The target is the SEC-C motif domain protein from Eubacteriales.

Target sequence: MTLFELWNNYGEDAKERSVEEYKKVVENYLGRERDVYSHLLSNVEEVVEGTIAELGKRFNMNEVEFLGFVDGINTSLKNGEYDLTDFTGESAVRLEFDLKKLYWNMLDAKAEWLYGLPQWNTLLTAEEREEIKREYNKTKTVVRGKKVGRNEPCPCGSGKKYKQCCGK

Starting minibinder: EKFEEFEGMSFLEKAYKFATAERLLDFFENGGSASDFANLLPGADDLDEEELEEIYEYIKQEAEDFFEYLESVANR

Structure prediction before any mutation:
């Protein structure tokens, strides 16, 4: 199985065993994801690049999990998205992300533990963050629930919205 | 129907939904109000009190539905 296929099935065994085991898988992955974002946001001048295997080792993720991290940040990258379908541990990435796109995508995901990271306070002014929230609000009637899941970034990195890509 | 939507989500989408649902249900169980709830969601600032209560009930129900889905899968 490819890394991408393994990522698509990530956590499924735990989910079928129990809600408690699934919670542990979720908390562990989201904790490591937050740690990577904390590093990236604390070190915006560093160009983080390397193979999936190298970066996974660096950030305490296995290759499947780090491919999954790239999948999650993919729509925030400055220079276009990676097609992760055939990636291996030797495939290389360069994580050059747009700060405003990243912030917007974290809002859209309702990931308060990410858009609430303290590093944001030194990267975007309060006015810039409010402007991003206003732009987000213009595109959504998000609090009505009906649109809550539709505009989440697609984790596959295709550039498509979830329902038209991996949510099929 | 709702369970099929949840099942079709990627791991990351399910994980974000799980973490959000846990935070919101914990908030609700500790006596959080609809107006306090508005502070937890981007885009809620423009809503009046009635709209907030409607969205509050909707999101609470969706969080409960998601946990019901997880229990359903674990009990197969």
């Amino acid at each position: 199985m490819t890394l991408f296929e393994l990522w698509n099935n990530y956590g499924e065994d735990a989910k079928e065993r129990s809600v408690e085991e699934y919670k542990k898988v979720v908390e562990n992955y989201l904790g490591r994801e937050r740690d990577v974002y904390s590093h990236l946001l604390s070190n915006v001048e560093e160009v983080v690049e390397g193979t999936i295997a190298e970066l996974g080792k660096r950030f305490n993720m296995n290759e499947v999990e780090f491919l999954g991290f790239v999948d999650g940040i993919n729509t925030s990258l400055k220079n276009g998205e990676y097609d992760l379908t055939d990636f291996t541990g030797e495939s290389a990435v360069r994580l050059e992300f747009d700060l405003k796109k990243l912030y917007w995508n974290m809002l859209d995901a309702k990931a308060e533990w990410l858009y609430g990271l303290p590093q944001w306070n030194t990267l975007l002014t309060a006015e810039e963050r409010e402007e991003i929230k206003r732009e987000y609000n213009k595109t959504k009637t998000v609090v009505r629930g009906k649109k809550v899941g539709r505009n989440e970034p697609c984790p596959c990195g295709s550039g498509k919205k979830y329902k038209q890509c991996c949510g099929k | 129907e709702k369970f099929e939507e949840f099942e079709g989500m990627s791991f990351l989408e399910k994980a974000y939904k799980f973490a959000t649902a846990e935070r919101l249900l914990d908030f609700f169980e500790n006596g959080g109000s609809a107006s306090d709830f508005a502070n937890l969601l981007p885009g809620a600032d423009d809503l009046d009190e009635e709209e907030l209560e409607e969205i509050y009930e909707y999101i609470k129900q969706e969080a409960e539905d998601f946990f019901e889905y997880l229990e359903s899968v674990a009990n197969r």

All structures and binding effects here are computed predictions, not measurements.

What happens when the binder changes phenylalanine 11 to tryptophan, phenylalanine 18 to valine, glutamate 71 to arginine and alanine 74 to glutamine? In helix 2, Phe11 nestles among the target's Trp7, Tyr10, Tyr22, Val25, Val26 and Tyr29, while Phe18 meets its Tyr22, Lys23 and Val26. In helix 4, positions 71 and 74 touch target Val19 and Ser18. The mutant ranks far worse than its parent, the starting design. Trp11 keeps its neighbors, but the binder shifts and Val18 and Arg71 make scant contact, suggesting a looser fit.

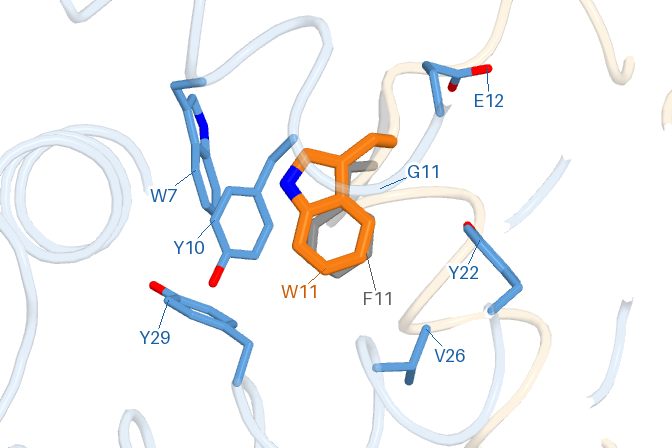
Phenylalanine 11 (gray) to tryptophan (orange), with target residues including Trp7, Tyr10 and Tyr29 in blue. In every panel, a dashed line is a polar contact in that particular model; the text counts only contacts that most of the models share.

How about phenylalanine 11 to tyrosine, lysine 14 to tyrosine, threonine 20 to serine and valine 73 to isoleucine? Besides Phe11's hydrophobic contacts, the parent has Lys14 pairing with target Glu12, Thr20 grazing target Trp113, and Val73 against target Lys15 and Glu16. The calculation strongly disfavors this mutant and cannot place it reliably. Burying a hydroxyl at position 11 may be costly.

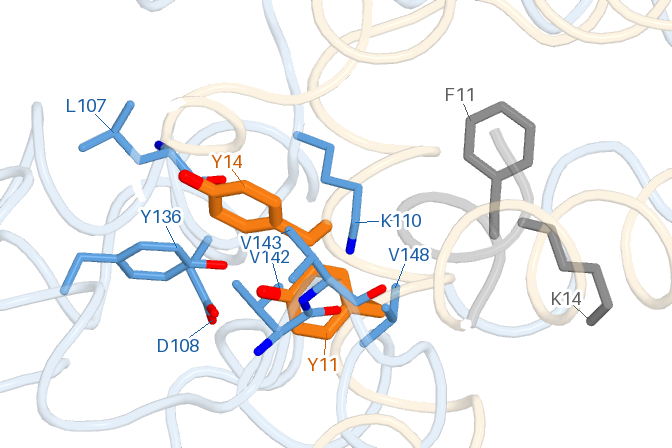
Phenylalanine 11 and lysine 14 to tyrosine, overlaid on the parent's pose, with target Leu107, Lys110 and Tyr136.

What follows from glutamate 13 to glutamine, lysine 14 to leucine, glycine 43 to phenylalanine and isoleucine 55 to glutamate? Glu13 has no lasting partner, Lys14 has its salt bridge, loop residue Gly43 hydrogen-bonds to target Asn137, and Ile55 touches target Val143. The ranking is essentially unchanged, so the parent stays. Phe43 packs against Asn137 and Glu55 pairs with target Arg150, perhaps offsetting lost salt bridges.

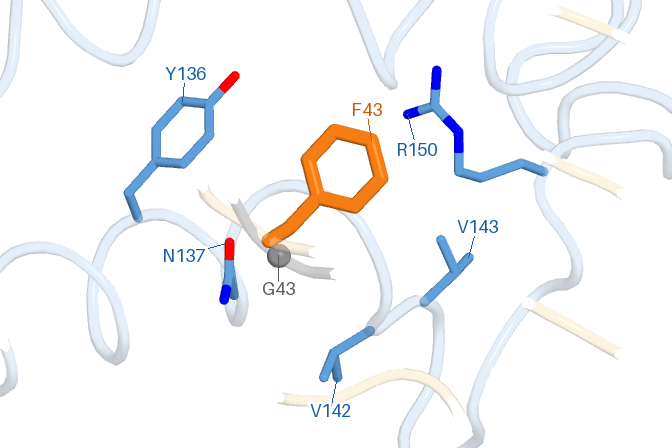
Glycine 43 to phenylalanine, with target Tyr136, Asn137 and Val143.

And leucine 12 to lysine, glutamate 13 to aspartate, lysine 14 to leucine and isoleucine 55 to alanine? Leu12 rests on target Tyr29, and Lys14 and Ile55 meet target Glu12 and Val143. This mutant ranks level with the parent and is set aside. Lys12 reaches target Gly72, Leu14 only brushes the surface and Ala55 loses contact, so the old side chains seem dispensable.

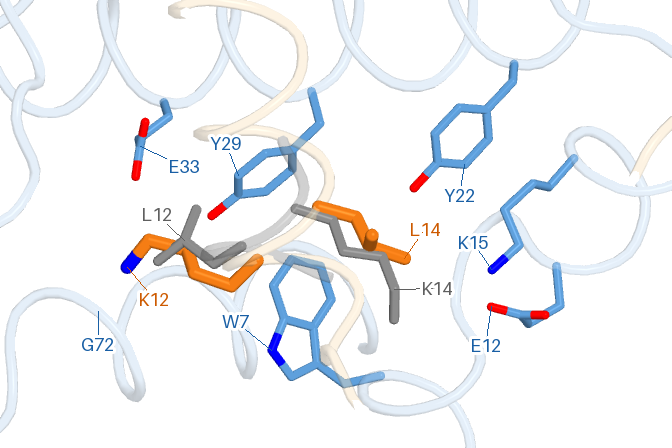
Leucine 12 to lysine and lysine 14 to leucine, with target Glu12, Tyr29 and Gly72.

What of serine 10 to aspartate, phenylalanine 11 to alanine, glutamate 13 to aspartate and glutamate 71 to lysine? Only Phe11, in its hydrophobic pocket, and Glu71, on target Val19, have steady contacts. These replacements are predicted to diminish binding greatly, and no dependable pose emerges. Alanine would leave the pocket largely empty, making it the likeliest cause.

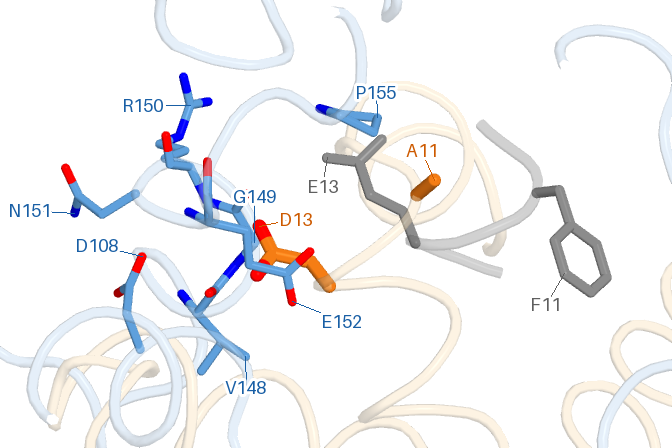
Phenylalanine 11 to alanine and glutamate 13 to aspartate, overlaid on the parent's pose, with target Asp108 and Arg150.

How does the binder fare with leucine 12 to tyrosine, tyrosine 16 to histidine, proline 42 to tyrosine and isoleucine 55 to tryptophan? Leu12 and Ile55 meet target Tyr29 and Val143. Tyr16, in helix 2, lies against the target's Leu30, Ala109 and Trp113 and hydrogen-bonds to its Glu33, while loop residue Pro42 touches its Leu107 and Tyr115. The mutant ranks worse. All the new rings find partners, but His16 gives up Leu30 and Glu33, which may outweigh those gains.

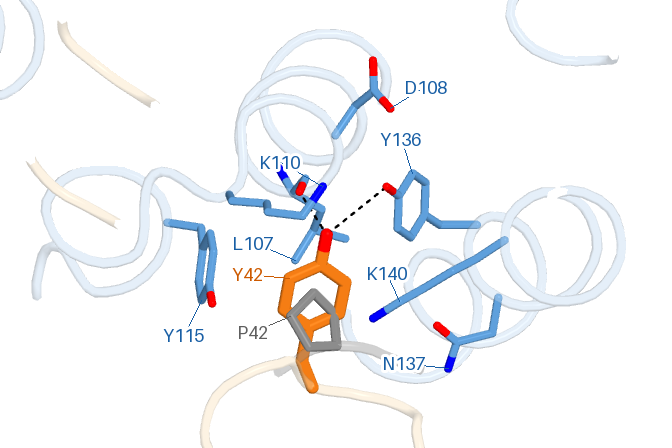
Proline 42 to tyrosine, with target Leu107, Tyr115 and Tyr136.

What comes of lysine 14 to tryptophan, threonine 20 to methionine, glycine 43 to phenylalanine and leucine 47 to phenylalanine? Lys14 and Gly43 bond to target Glu12 and Asn137, while Thr20 and Leu47 touch little or nothing. The calculation disfavors the combination. Trp14, Met20 and Phe43 add packing, but the binder shifts and both bonds disappear, so bulk may be displacing polar contacts.

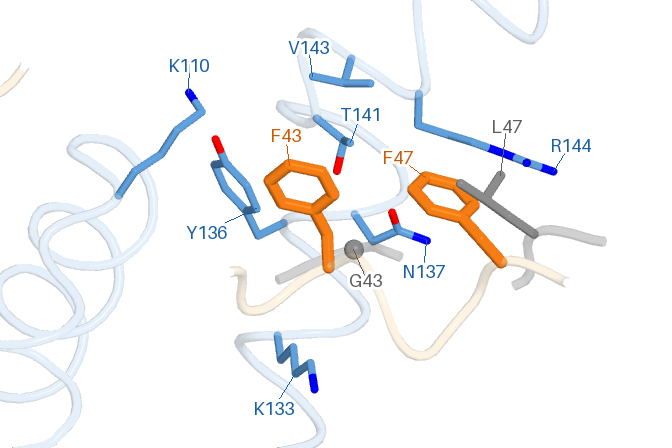
Glycine 43 and leucine 47 to phenylalanine, with target Tyr136, Asn137 and Val143.

What about glutamate 13 to glutamine, alanine 15 to phenylalanine, glutamate 22 to alanine and alanine 44 to lysine? Ala15 faces target Val26 and Leu30, Glu22 pairs with target Lys23, and the others lack steady partners. Predicted binding diminishes. Phe15 enters the pocket used by the binder's Phe11, possibly crowding it, and Ala22 cannot form the salt bridge.

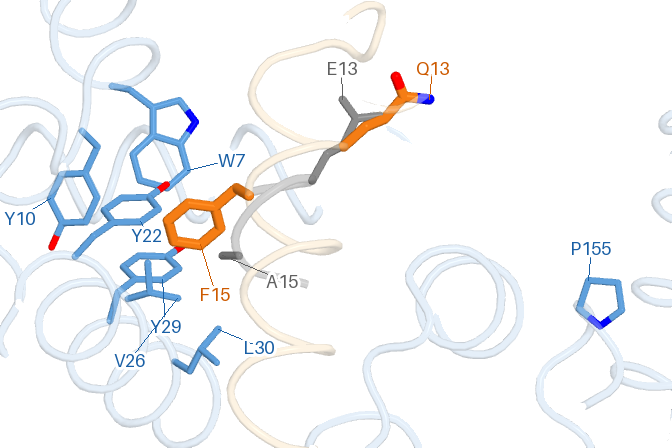
Alanine 15 to phenylalanine and glutamate 13 to glutamine, with target Trp7, Val26 and Tyr29.

Where do tyrosine 16 to valine, arginine 23 to asparagine, proline 42 to valine and leucine 47 to phenylalanine lead? Tyr16 spans target Leu30, Glu33 and Trp113, Arg23 grazes target Glu112, Pro42 meets target Leu107, and Leu47 is free. This mutant ranks worse than the parent. Val16 retains only Trp113 and Val42 makes little contact, losses that Phe47 on target Arg144 apparently cannot repay.

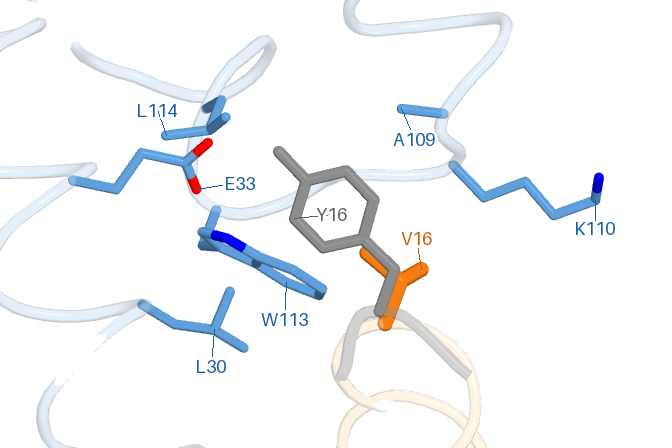
Tyrosine 16 to valine, with target Leu30, Glu33 and Trp113.

What is the effect of lysine 14 to phenylalanine, leucine 41 to methionine, aspartate 46 to asparagine and glutamate 51 to threonine? Apart from Lys14's salt bridge, these residues scarcely engage the target. The mutant is heavily disfavored, with no trustworthy pose. The parent's contacts do not explain so large a drop.

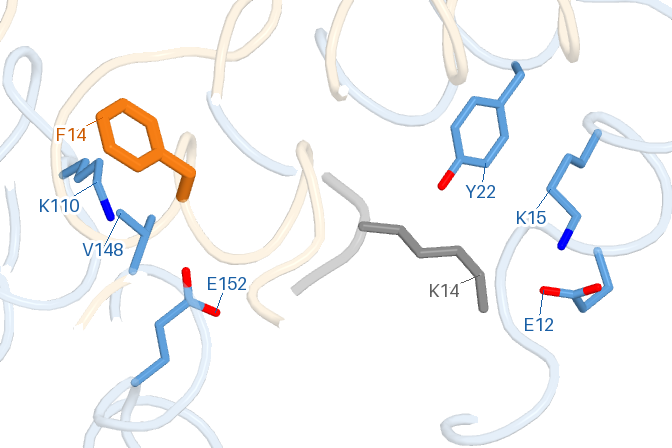
Lysine 14 to phenylalanine, overlaid on the parent's pose, with target Glu12, Lys15 and Tyr22.

How do leucine 12 to lysine, lysine 14 to leucine, alanine 44 to tyrosine and aspartate 45 to glutamate combine? The first two meet target Tyr29 and Glu12, while the loop pair has no lasting contact. The mutant ranks better and becomes the parent, carrying all four replacements. Lys12 pairs with target Glu33, Tyr44 packs against target Lys140, and Glu45 hydrogen-bonds to target Asn137. Lys12 and Leu14 appeared earlier without a net gain, so the loop's longer reach plausibly helps.

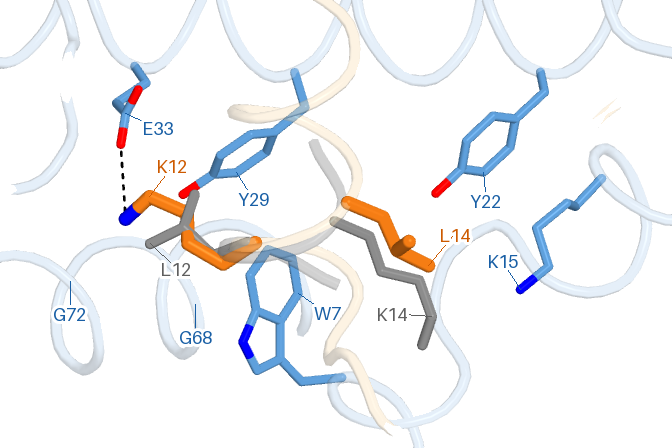
Leucine 12 to lysine and lysine 14 to leucine, with target Tyr22, Tyr29 and Glu33.

What happens with alanine 19 to leucine, arginine 23 to methionine, proline 42 to valine and tyrosine 58 to serine? Ala19 touches target Trp113, Arg23 target Glu112, and Pro42 target Leu107, Tyr115 and Tyr136, while Tyr58 is free. The calculation disfavors this mutant. Leu19 adds target Leu30 and Val42 keeps its partners, but Met23 loses contact. Removing a positive charge near Glu112, or proline's rigidity, could be responsible.

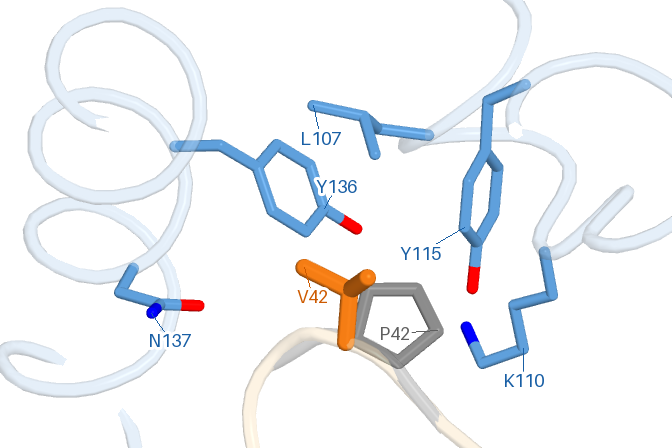
Proline 42 to valine, with target Leu107, Tyr115 and Tyr136.

And serine 10 to glycine, threonine 20 to isoleucine, isoleucine 55 to alanine and alanine 63 to threonine? Thr20 skims target Lys110 and Trp113, Ile55 now rests on target Arg144, and the others lack steady partners. Together they are predicted to boost binding, and all four pass into the new parent. Ile20 packs against Lys110 and Trp113, likely suiting their nonpolar parts. The binder's Phe11 also gains a backbone hydrogen bond to target Asn8, perhaps allowed by the flexible glycine next door.

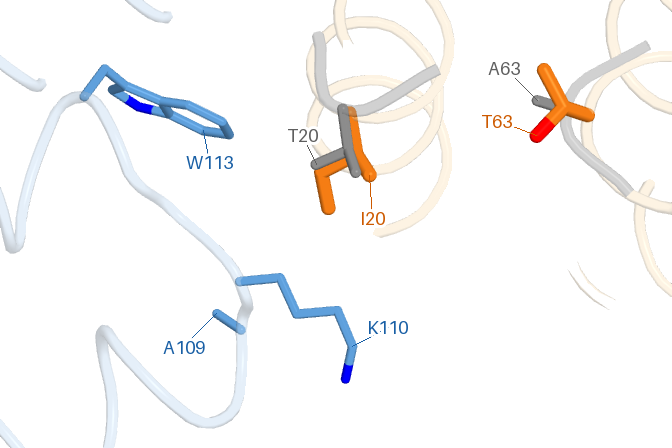
Threonine 20 to isoleucine and alanine 63 to threonine, with target Ala109, Lys110 and Trp113.

What results from alanine 15 to proline, tyrosine 16 to histidine, phenylalanine 18 to leucine and leucine 41 to valine? Ala15 and Phe18 share target Val26, Tyr16 covers the patch around target Trp113, and Leu41 touches target Lys110. The mutant ranks far worse. His16 still bonds to target Glu33 but covers less surface, and Pro15 probably strains helix 2.

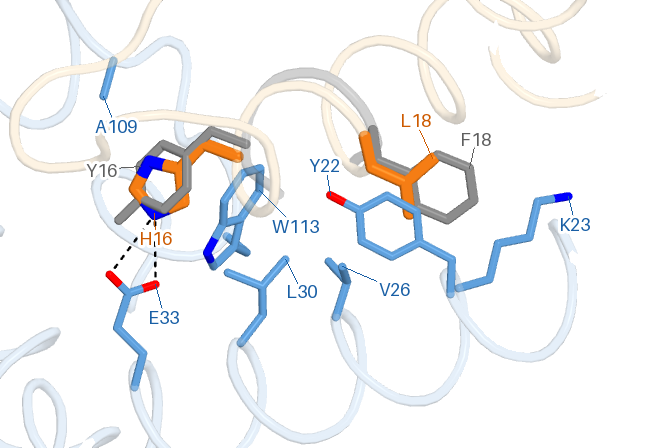
Tyrosine 16 to histidine and phenylalanine 18 to leucine, with target Val26, Glu33 and Trp113.

How about tyrosine 16 to glutamate, leucine 47 to asparagine, tyrosine 58 to histidine and alanine 74 to serine? Tyr16 holds its broad patch, and the others meet target Val142 (lightly), Gly145 and Ser18, respectively. The calculation favors the parent. Glu16 keeps only target Trp113 and may be repelled by target Glu33, while Asn47 and His58 lose contact.

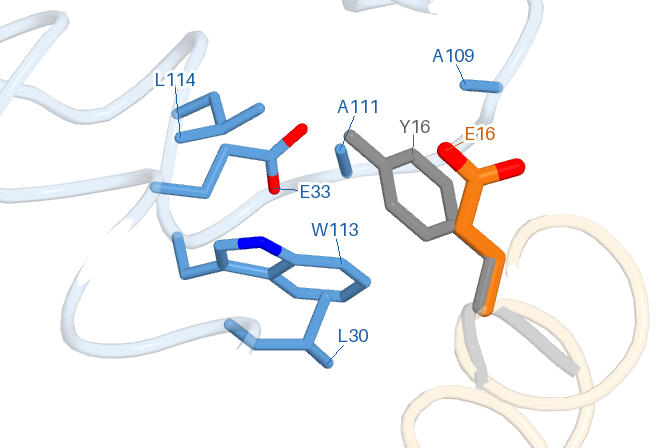
Tyrosine 16 to glutamate, with target Leu30, Glu33 and Trp113.

What of phenylalanine 18 to tyrosine, glutamate 45 to proline, glutamate 51 to methionine and glutamate 54 to aspartate? Phe18 lies on target Val19, Lys23 and Val26, Glu45 bonds to target Lys133 and Asn137, Glu51 touches target Val142, and Glu54 grazes target Arg144. The ranking hardly moves, and the parent stays. Tyr18 keeps Lys23 and Val26, and Pro45's packing on target Asn137, Lys140 and Thr141 may compensate for the lost bonds.

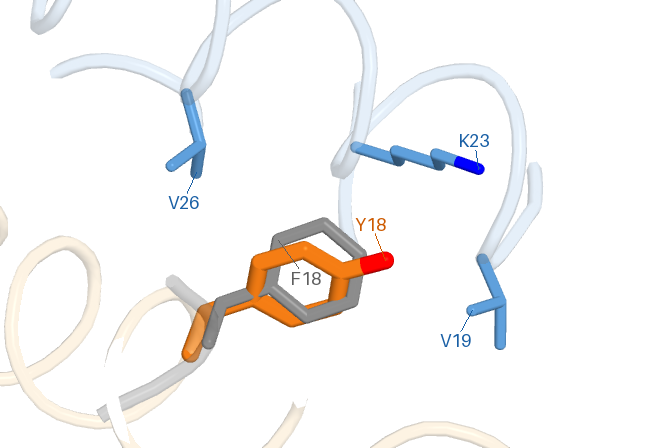
Phenylalanine 18 to tyrosine, with target Val19, Lys23 and Val26.

Which design ranks best overall? It carries Gly10, Lys12, Leu14, Ile20, Tyr44, Glu45, Ala55 and Thr63, ranks better than the start, and has a confidently predicted interface.

Final sequence: EKFEEFEGMGFKELAYKFAIAERLLDFFENGGSASDFANLLPGYEDLDEEELEEAYEYIKQETEDFFEYLESVANR

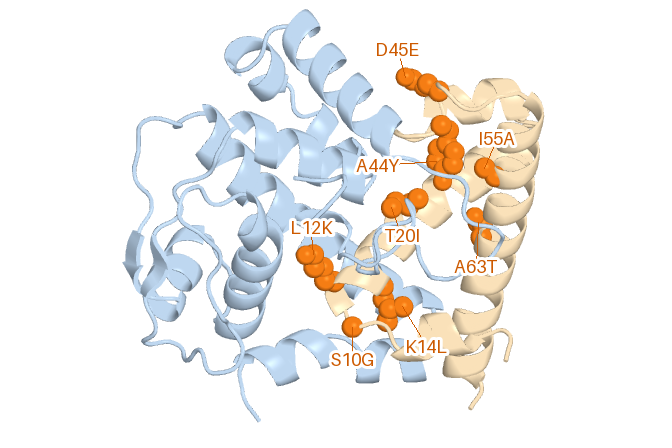
The final complex, with the target pale blue, the binder pale orange and replaced side chains as orange spheres.

What does this target want from a binder? Replacements always came in groups, so individual roles are inferred. The predictions favor a helix with phenylalanine at 11 in the pocket around target Trp7 and Tyr29, tyrosine at 16 spanning target Leu30, Glu33 and Trp113, and an aromatic ring at 18 over target Val26. They favor alanine at 15 and 19, and a hydrophobic residue such as isoleucine at 20. In the loop, they favor proline at 42 and side chains at 44 and 45 that reach target Lys140 and Asn137, while binder Leu70 and Val73 provide support near target Lys15. They disfavor mutants that replace Phe11 or Tyr16, shrink Phe18, or put bulk or proline at 15, and extra contacts elsewhere do not rescue those designs.